# Mutations in a minibinder against a crAss001_48 related protein

The target was a crAss001_48 related protein from Pseudomonas.

Target sequence: MSQEYIGTKQITGWPFPKDGEEGYKVQYEDGYTSWSPKDVFEKAYIGIGQVKQLPPHVRRMIGEKAQNDDRLAKLTAFIKTPGFRELSAKSQELLTTQARAMGELSEILAERIAL

Starting binder sequence: SLALRLYQLKAEYKVNQEDLAKFQQELKEIKAQKVKASKEYADLQAAGASKKAQDKGRKKVNVADRYIAMTKQKIINTQAKLRQLKAAIKRVSQ

Modelled complex:
Amino acid sequence: MSQEYIGTKQITGWPFPKDGEEGYKVQYEDGYTSWSPKDVFEKAYIGIGQVKQLPPHVRRMIGEKAQNDDRLAKLTAFIKTPGFRELSAKSQELLTTQARAMGELSEILAERIAL
Amino acid sequence: SLALRLYQLKAEYKVNQEDLAKFQQELKEIKAQKVKASKEYADLQAAGASKKAQDKGRKKVNVADRYIAMTKQKIINTQAKLRQLKAAIKRVSQ
């Protein structure tokens, strides 16, 4: 019996071609290195800079903030579209509230990272 | 303190030395990819392969060339950083 999972691990990646294709080398925490095509990698990962020198809990907060901010940007862009205006009043209310909460989380994480 | 600054500079120098060795090895690997792609493309041309096949072969060579250029620039930048760090270490050590 199988089930679906979602990834939670951070990786190190850098540009490197393979067999004539653009892509990235992907290195995991155990040192294993694989390769990903450019489009696949860029859809799967958000860059958070060179953070290996930081304590693990700070690296996790930087990653969490980066993911939240990416989702917030996409939500904010959607709210500005005609598609958003076609949603029910309740859906519009919930998405607007969600964006506000995500903005507050971003600010909190920024302050914790700065400590 | 001067001792802490010297330690930090030397640690940064070592990291950049490791980066340089990595980039040099990757450049060698990408150049090998270019040699393979170039031979494949030449073989396609000699065989009179379709325009689509020849275009695909040309694209592979072009990809290798772009990454060679990128990696060469990383090497140049790292070598410049090592020179700057060596000079800084010398000044702190005097």

All structures and all changes in binding described here were computed, and none was checked by experiment.

## 1. Arg66Tyr

Arg66, on the binder's second helix, formed a salt bridge with target Glu22. Its mutation to tyrosine was predicted to be damaging, and the starting binder remained the best design so far. Tyr66 found no steady partner, and new hydrogen bonds elsewhere apparently did not make up for the lost charge pair.

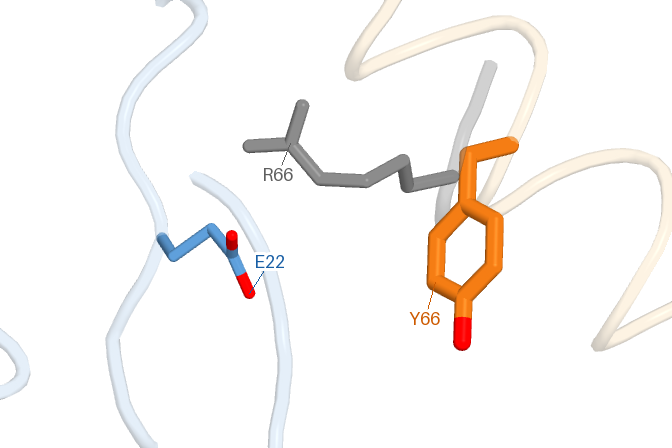
Arg66Tyr beside target Glu22, with the old side chain gray, the new one orange and the target blue. Here and below, any dashes link polar atoms that lie close in one sampled model; a bond that most other predictions lack is treated as absent in the text.

## 2. Tyr67Glu and Lys74Met

On the second helix, Tyr67 lay against target Pro15, Phe16, Pro17 and Glu22 and hydrogen-bonded to the Gly23 backbone, while binder Lys74 only grazed Pro15. The variant was predicted to be severely damaging. Met74 settled against Pro15, but Glu67 retained packing only with Pro17 and brought a negative charge near Glu22. Lost ring contacts and repulsion were plausible causes.

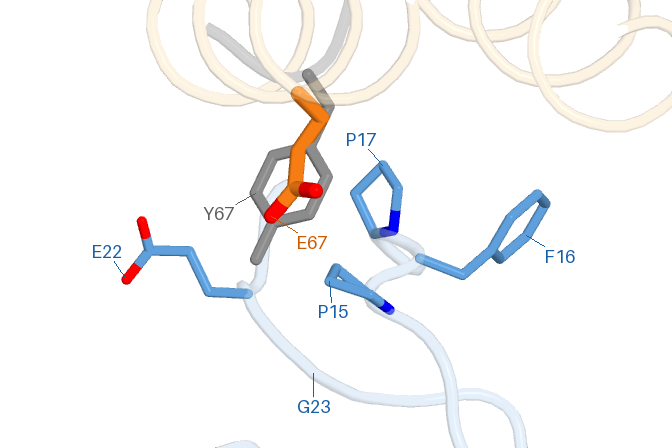
Tyr67Glu with target Pro15, Phe16, Pro17, Glu22 and Gly23.

## 3. Gln33Thr and Tyr67Phe

Gln33, on the first helix, touched target Pro17 and hydrogen-bonded to its backbone, much as binder Tyr67 bonded to target Gly23. These mutations were predicted to be highly damaging. Phe67 preserved the ring contacts without the hydrogen bond, and the shorter Thr33 made no lasting contact. Bonds to the target backbone probably mattered, although neither loss was tested alone.

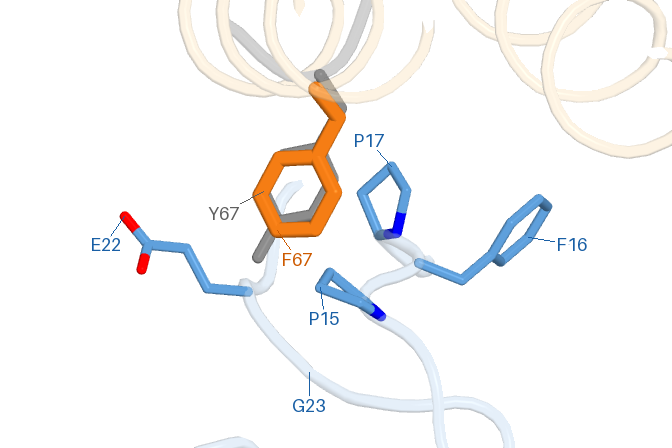
Tyr67Phe among target Pro15, Phe16, Pro17, Glu22 and Gly23.

## 4. Tyr67Asp

This variant changed only Tyr67, whose ring spanned the target surface from Pro15 to Glu22. Aspartate was predicted to be severely damaging. The binder could not be placed reliably, suggesting that a short acid was a poor substitute for a broad ring between nonpolar residues and a glutamate.

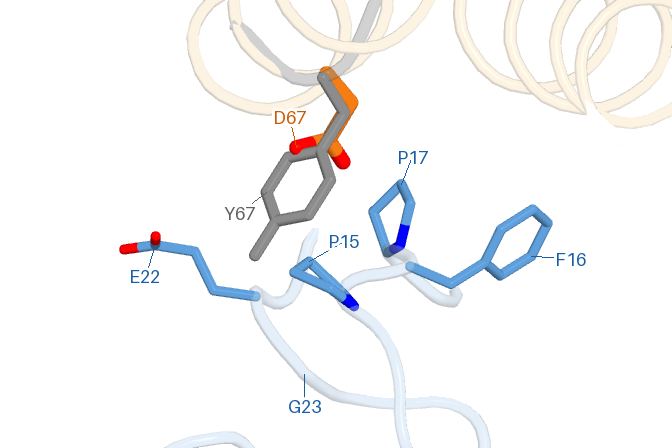
Tyr67Asp laid onto the earlier pose, near target Pro15, Phe16, Pro17 and Glu22.

## 5. Val63Phe and Tyr67Gln

Val63 rested on target Gly20, Glu21 and Glu22, a helical turn from where binder Tyr67 met target Pro17. Replacing both was predicted to be very damaging. No dependable complex emerged, so crowding by phenylalanine could not be distinguished from loss of the tyrosine.

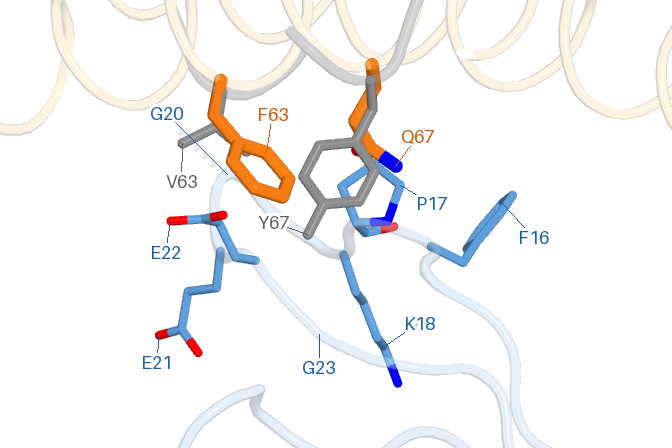
Val63Phe and Tyr67Gln on the earlier pose, with target Pro17, Gly20, Glu21 and Glu22.

## 6. Lys22Tyr and Gln33Pro

On the first helix, Lys22 leaned on target Trp14 and Gln33 bonded to the target's Pro17 backbone. The pair was predicted to be strongly damaging. Tyr22 met target Gln50 instead, and Pro33 touched Phe16 and Pro17 without the hydrogen bond. Trp14 switched its hydrogen bond from binder Glu26 to Glu29. Proline, which disrupts helices, may have contributed to this rearrangement.

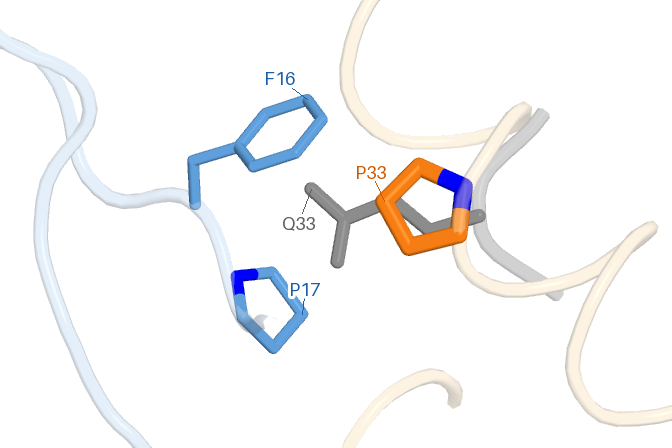
Gln33Pro near target Phe16 and Pro17, with the old binder laid onto the new pose.

## 7. Glu29Tyr and Tyr67Lys

Glu29, on the first helix, contacted target Phe16 and paired with target Lys25, while binder Tyr67 covered the loop around Pro17. Their mutation was predicted to be severely damaging. The binding arrangement was too uncertain to interpret, though removal of Tyr67 may have sufficed.

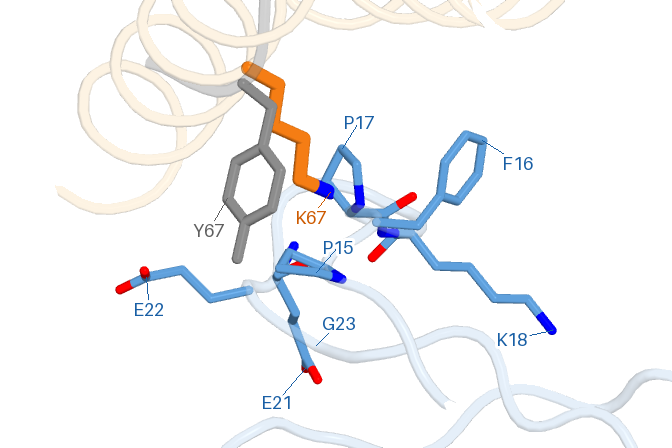
Tyr67Lys on the earlier pose, beside target Pro15, Phe16, Pro17 and Glu22.

## 8. Lys22Ile and Val63Leu

Binder Lys22 touched target Trp14, and Val63 sat against target Gly20 through Glu22. This variant was predicted to be damaging. Ile22 stayed on Trp14 and Leu63 additionally reached Pro17, but binder Tyr67 traded its bond to Gly23 for one to Glu22. Binder Gln33 and Met70 lost packing against Pro17 and Pro15, respectively. The longer leucine may have nudged the target loop out of register.

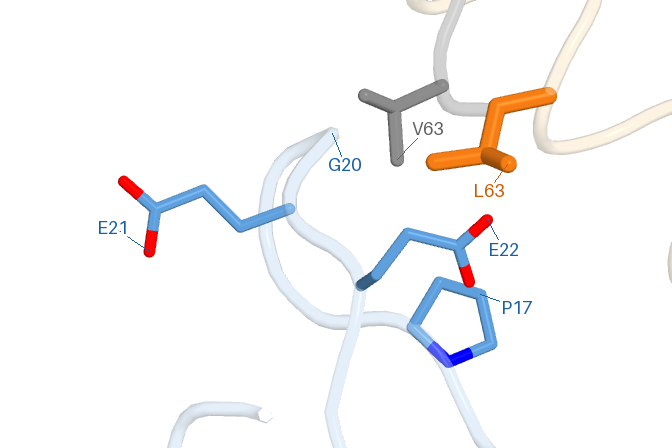
Val63Leu against target Pro17, Gly20, Glu21 and Glu22.

## 9. Tyr67Arg

Arginine alone replaced the binder tyrosine that met target Pro15 through Pro17 and Glu22. The mutation was predicted to be highly damaging, and it yielded no trustworthy structure. A charge complementary to Glu22 apparently could not stand in for the ring and its hydroxyl.

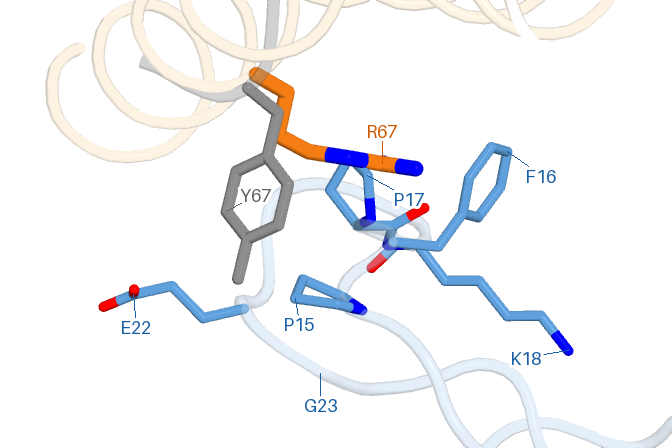
Tyr67Arg on the earlier pose, near target Pro15, Phe16, Pro17 and Glu22.

## 10. Ile30His

Ile30, on the first helix, nestled against target Phe16 and Pro17. Histidine there was predicted to be severely damaging. The binder's placement became uncertain, perhaps because a flat, polar ring suited this nonpolar patch poorly.

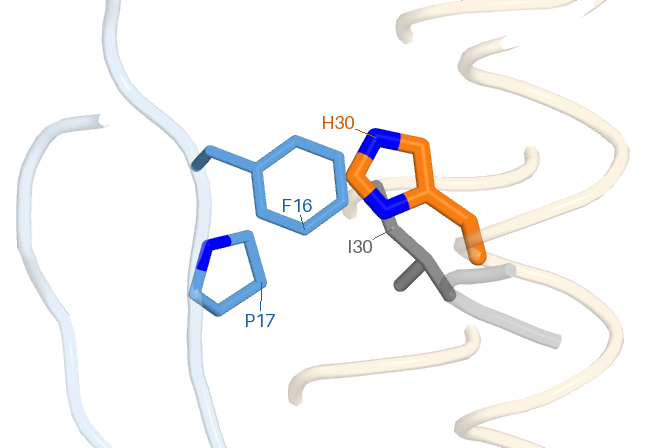
Ile30His beside target Phe16 and Pro17.

## 11. Lys22Arg and Val63Trp

Lys22 lay on target Trp14, and Val63 on the target loop at Gly20 through Glu22. Enlarging both was predicted to be very damaging. No reliable contacts could be read. Tryptophan's bulk was the likelier cause, since the other variants that enlarged Val63 had also fared badly, though none isolated it.

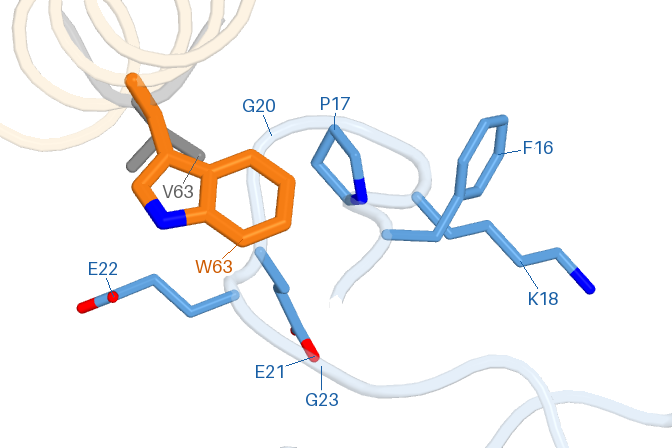
Val63Trp on the earlier pose, with target Pro17, Gly20, Glu21 and Glu22.

## 12. Arg66Gln and Tyr67Gln

These binder neighbours both engaged target Glu22, Arg66 by charge and Tyr67 by packing. Glutamine at both was predicted to be strongly damaging. The complex had no well-defined arrangement, consistent with removing side chains whose separate replacement had already been costly.

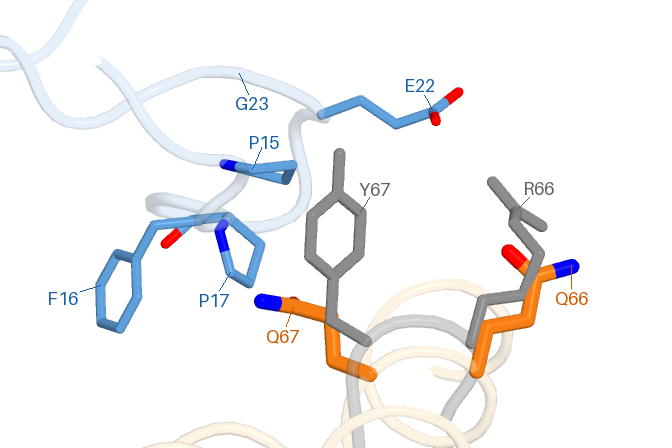
Arg66Gln and Tyr67Gln on the earlier pose, near target Pro15, Phe16, Pro17 and Glu22.

## 13. Ile30Val

This mutation trimmed one carbon from the binder isoleucine touching target Phe16 and Pro17. It was predicted to be damaging, leaving the starting binder still the best design so far. Val30 scarcely reached either residue, and binder Tyr67 lost its bond to target Gly23. The position seemed to need isoleucine's reach as well as its nonpolar character.

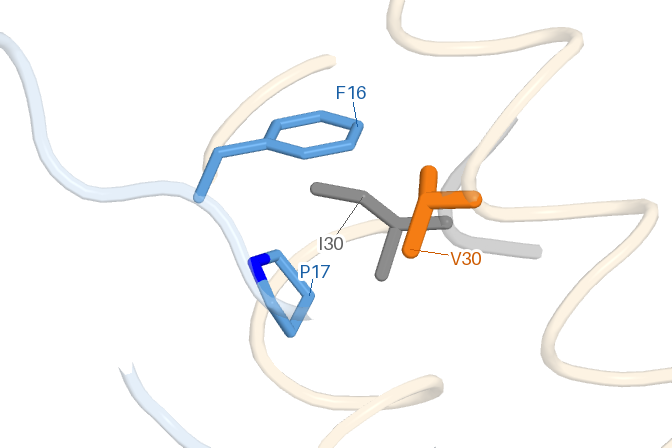
Ile30Val beside target Phe16 and Pro17.

## 14. Glu29Ile

Binder Glu29 lay against target Phe16 and formed a salt bridge with target Lys25. Isoleucine was predicted to be advantageous, and this variant became the best design so far. Ile29 gave up the salt bridge but stayed on Phe16, probably a better match for a hydrocarbon than for an acid. Farther along the helix, binder Val15 gained contact with target Gln50 and Gln53, and binder Asn16 hydrogen-bonded to Gln50.

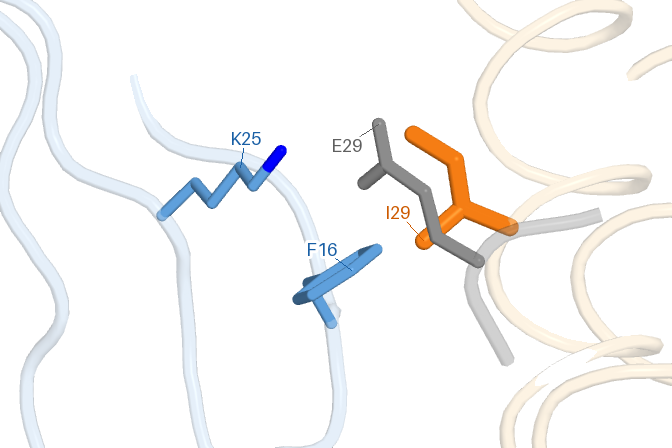
Glu29Ile with target Phe16 and Lys25.

## 15. Glu26Lys and Lys60Arg

In the design carrying Ile29, first-helix Glu26 touched target Trp14, Phe16 and Lys25, with a hydrogen bond to Trp14 and a salt bridge to Lys25. Second-helix Lys60 rested on target Gly20. The mutations were predicted to be severely damaging. Both new residues kept the packing, but Lys26 lost the polar bonds. Its positive charge beside Lys25 was a likely liability, though Arg60 could have contributed.

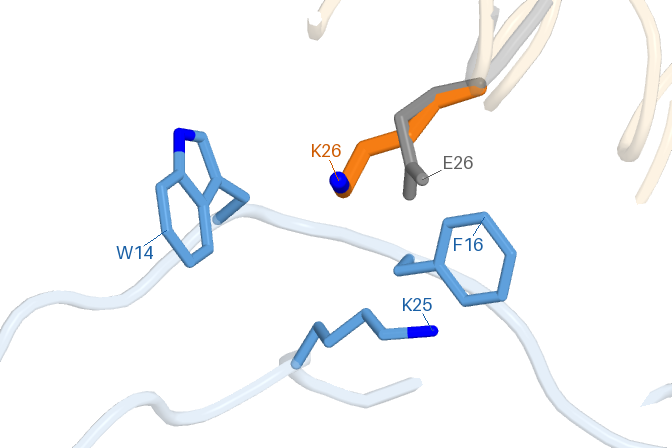
Glu26Lys among target Trp14, Phe16 and Lys25.

## 16. Lys60Ile and Val63Ala

Binder Lys60 and Val63 both touched target Gly20, and Val63 also met Glu22. Shortening them was predicted to be highly damaging. No credible placement was found, possibly because the acidic target loop lost both packing and a nearby positive charge.

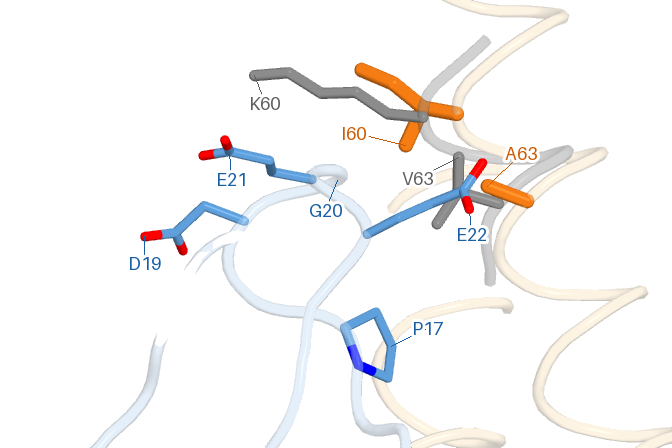
Lys60Ile and Val63Ala near target Asp19, Gly20, Glu21 and Glu22.

## 17. Ala11Val and Lys60Glu

Ala11, early in the first helix, only brushed target Gln53, while Lys60 contacted target Gly20. The combination was predicted to be damaging and was not kept. Val11 now packed against Gln53 and Glu60 stayed on Gly20, so the contacts did not explain the result. Repulsion between Glu60 and the acidic target loop was one possibility.

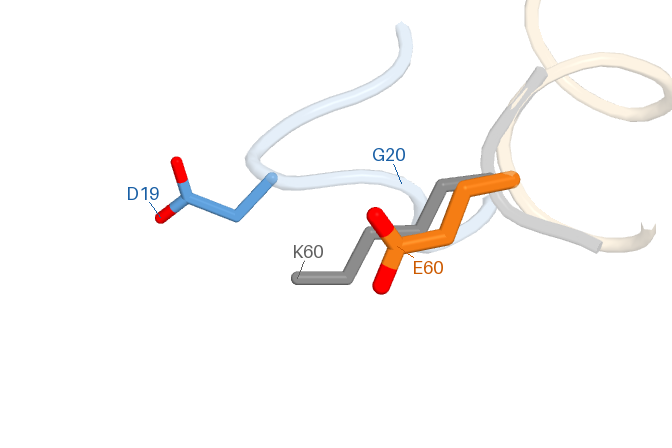
Lys60Glu beside target Asp19 and Gly20.

## 18. Lys22Ile and Glu26Ala

Binder Lys22 leaned on target Trp14, while Glu26 bonded to target Trp14 and Lys25 and touched Phe16. Together the mutations were predicted to be advantageous, and both joined Ile29 in the best design so far. Ile22 kept the Trp14 contact, and Ala26 touched only Phe16. Nonpolar side chains may have suited this aromatic patch better than charges that must shed water. Lys22Ile had also appeared in a damaging pair, and neither mutation could be credited alone.

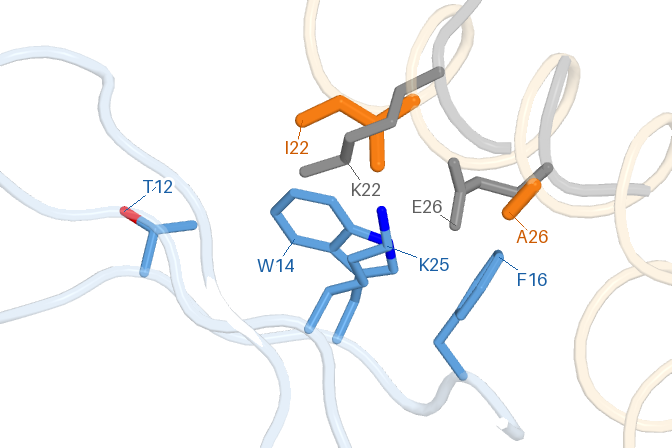
Lys22Ile and Glu26Ala with target Thr12, Trp14, Phe16 and Lys25.

## 19. Ala26Leu and Ile29Leu

Binder Ala26 and Ile29 both lay on target Phe16. Leucine at both positions was predicted to be tolerated, with essentially no change, and was not carried forward. Both leucines touched Phe16, and Leu26 and binder Phe23 reached target Trp14. The patch seemed to accept varied aliphatic shapes without rewarding the extra contact.

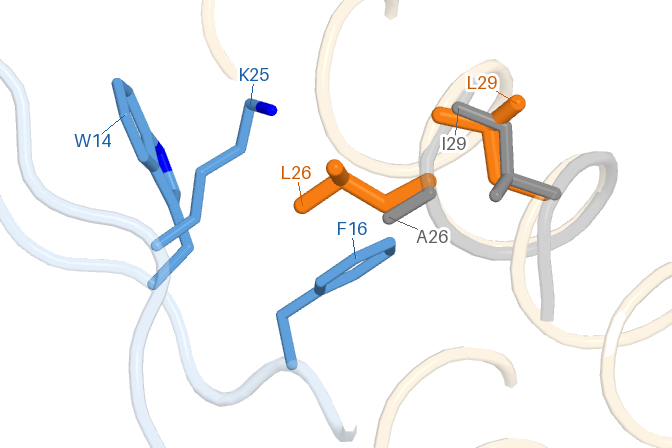
Ala26Leu and Ile29Leu with target Trp14, Phe16 and Lys25.

## The final design and the target's preferences

The best design overall carried Lys22Ile, Glu26Ala and Glu29Ile, a combination predicted to be strongly advantageous over the start, with a confidently modelled interface.

Final binder sequence: SLALRLYQLKAEYKVNQEDLAIFQQALKIIKAQKVKASKEYADLQAAGASKKAQDKGRKKVNVADRYIAMTKQKIINTQAKLRQLKAAIKRVSQ

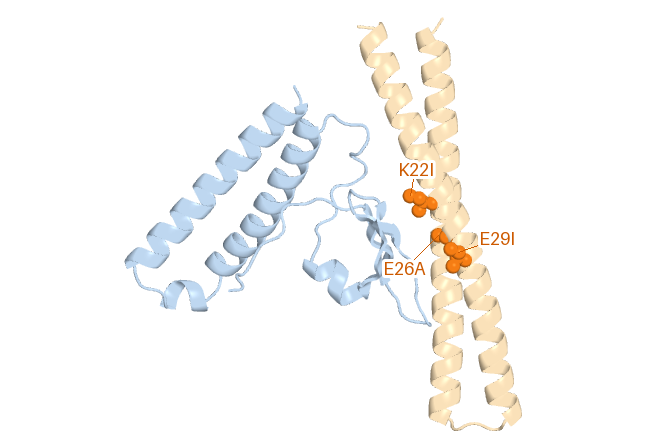
The final complex, with the target pale blue, the binder pale orange and the mutated side chains as orange spheres.

On the first helix, the predictions favored aliphatic side chains at binder positions 22, 26 and 29, facing target Trp14 and Phe16, even at the cost of polar bonds. They favored keeping Ile30 against Phe16 and Pro17, and probably Gln33 for its bond to the Pro17 backbone. Binder Val15, Asn16 and Asp19 met target Gln50 in the final model but were never mutated.

On the second helix, they favored the original residues: Tyr67, with its ring on the target loop and its hydrogen bond to Gly23, and Arg66 opposite target Glu22. Paired mutations also pointed, less firmly, to valine at position 63 and lysine at 60.

The predictions disfavored every tested replacement of Tyr67 and a shorter or polar residue at position 30. On the evidence of paired mutations, they also argued against proline at 33, added bulk at 63, and like charges facing target Lys25 or the acidic loop.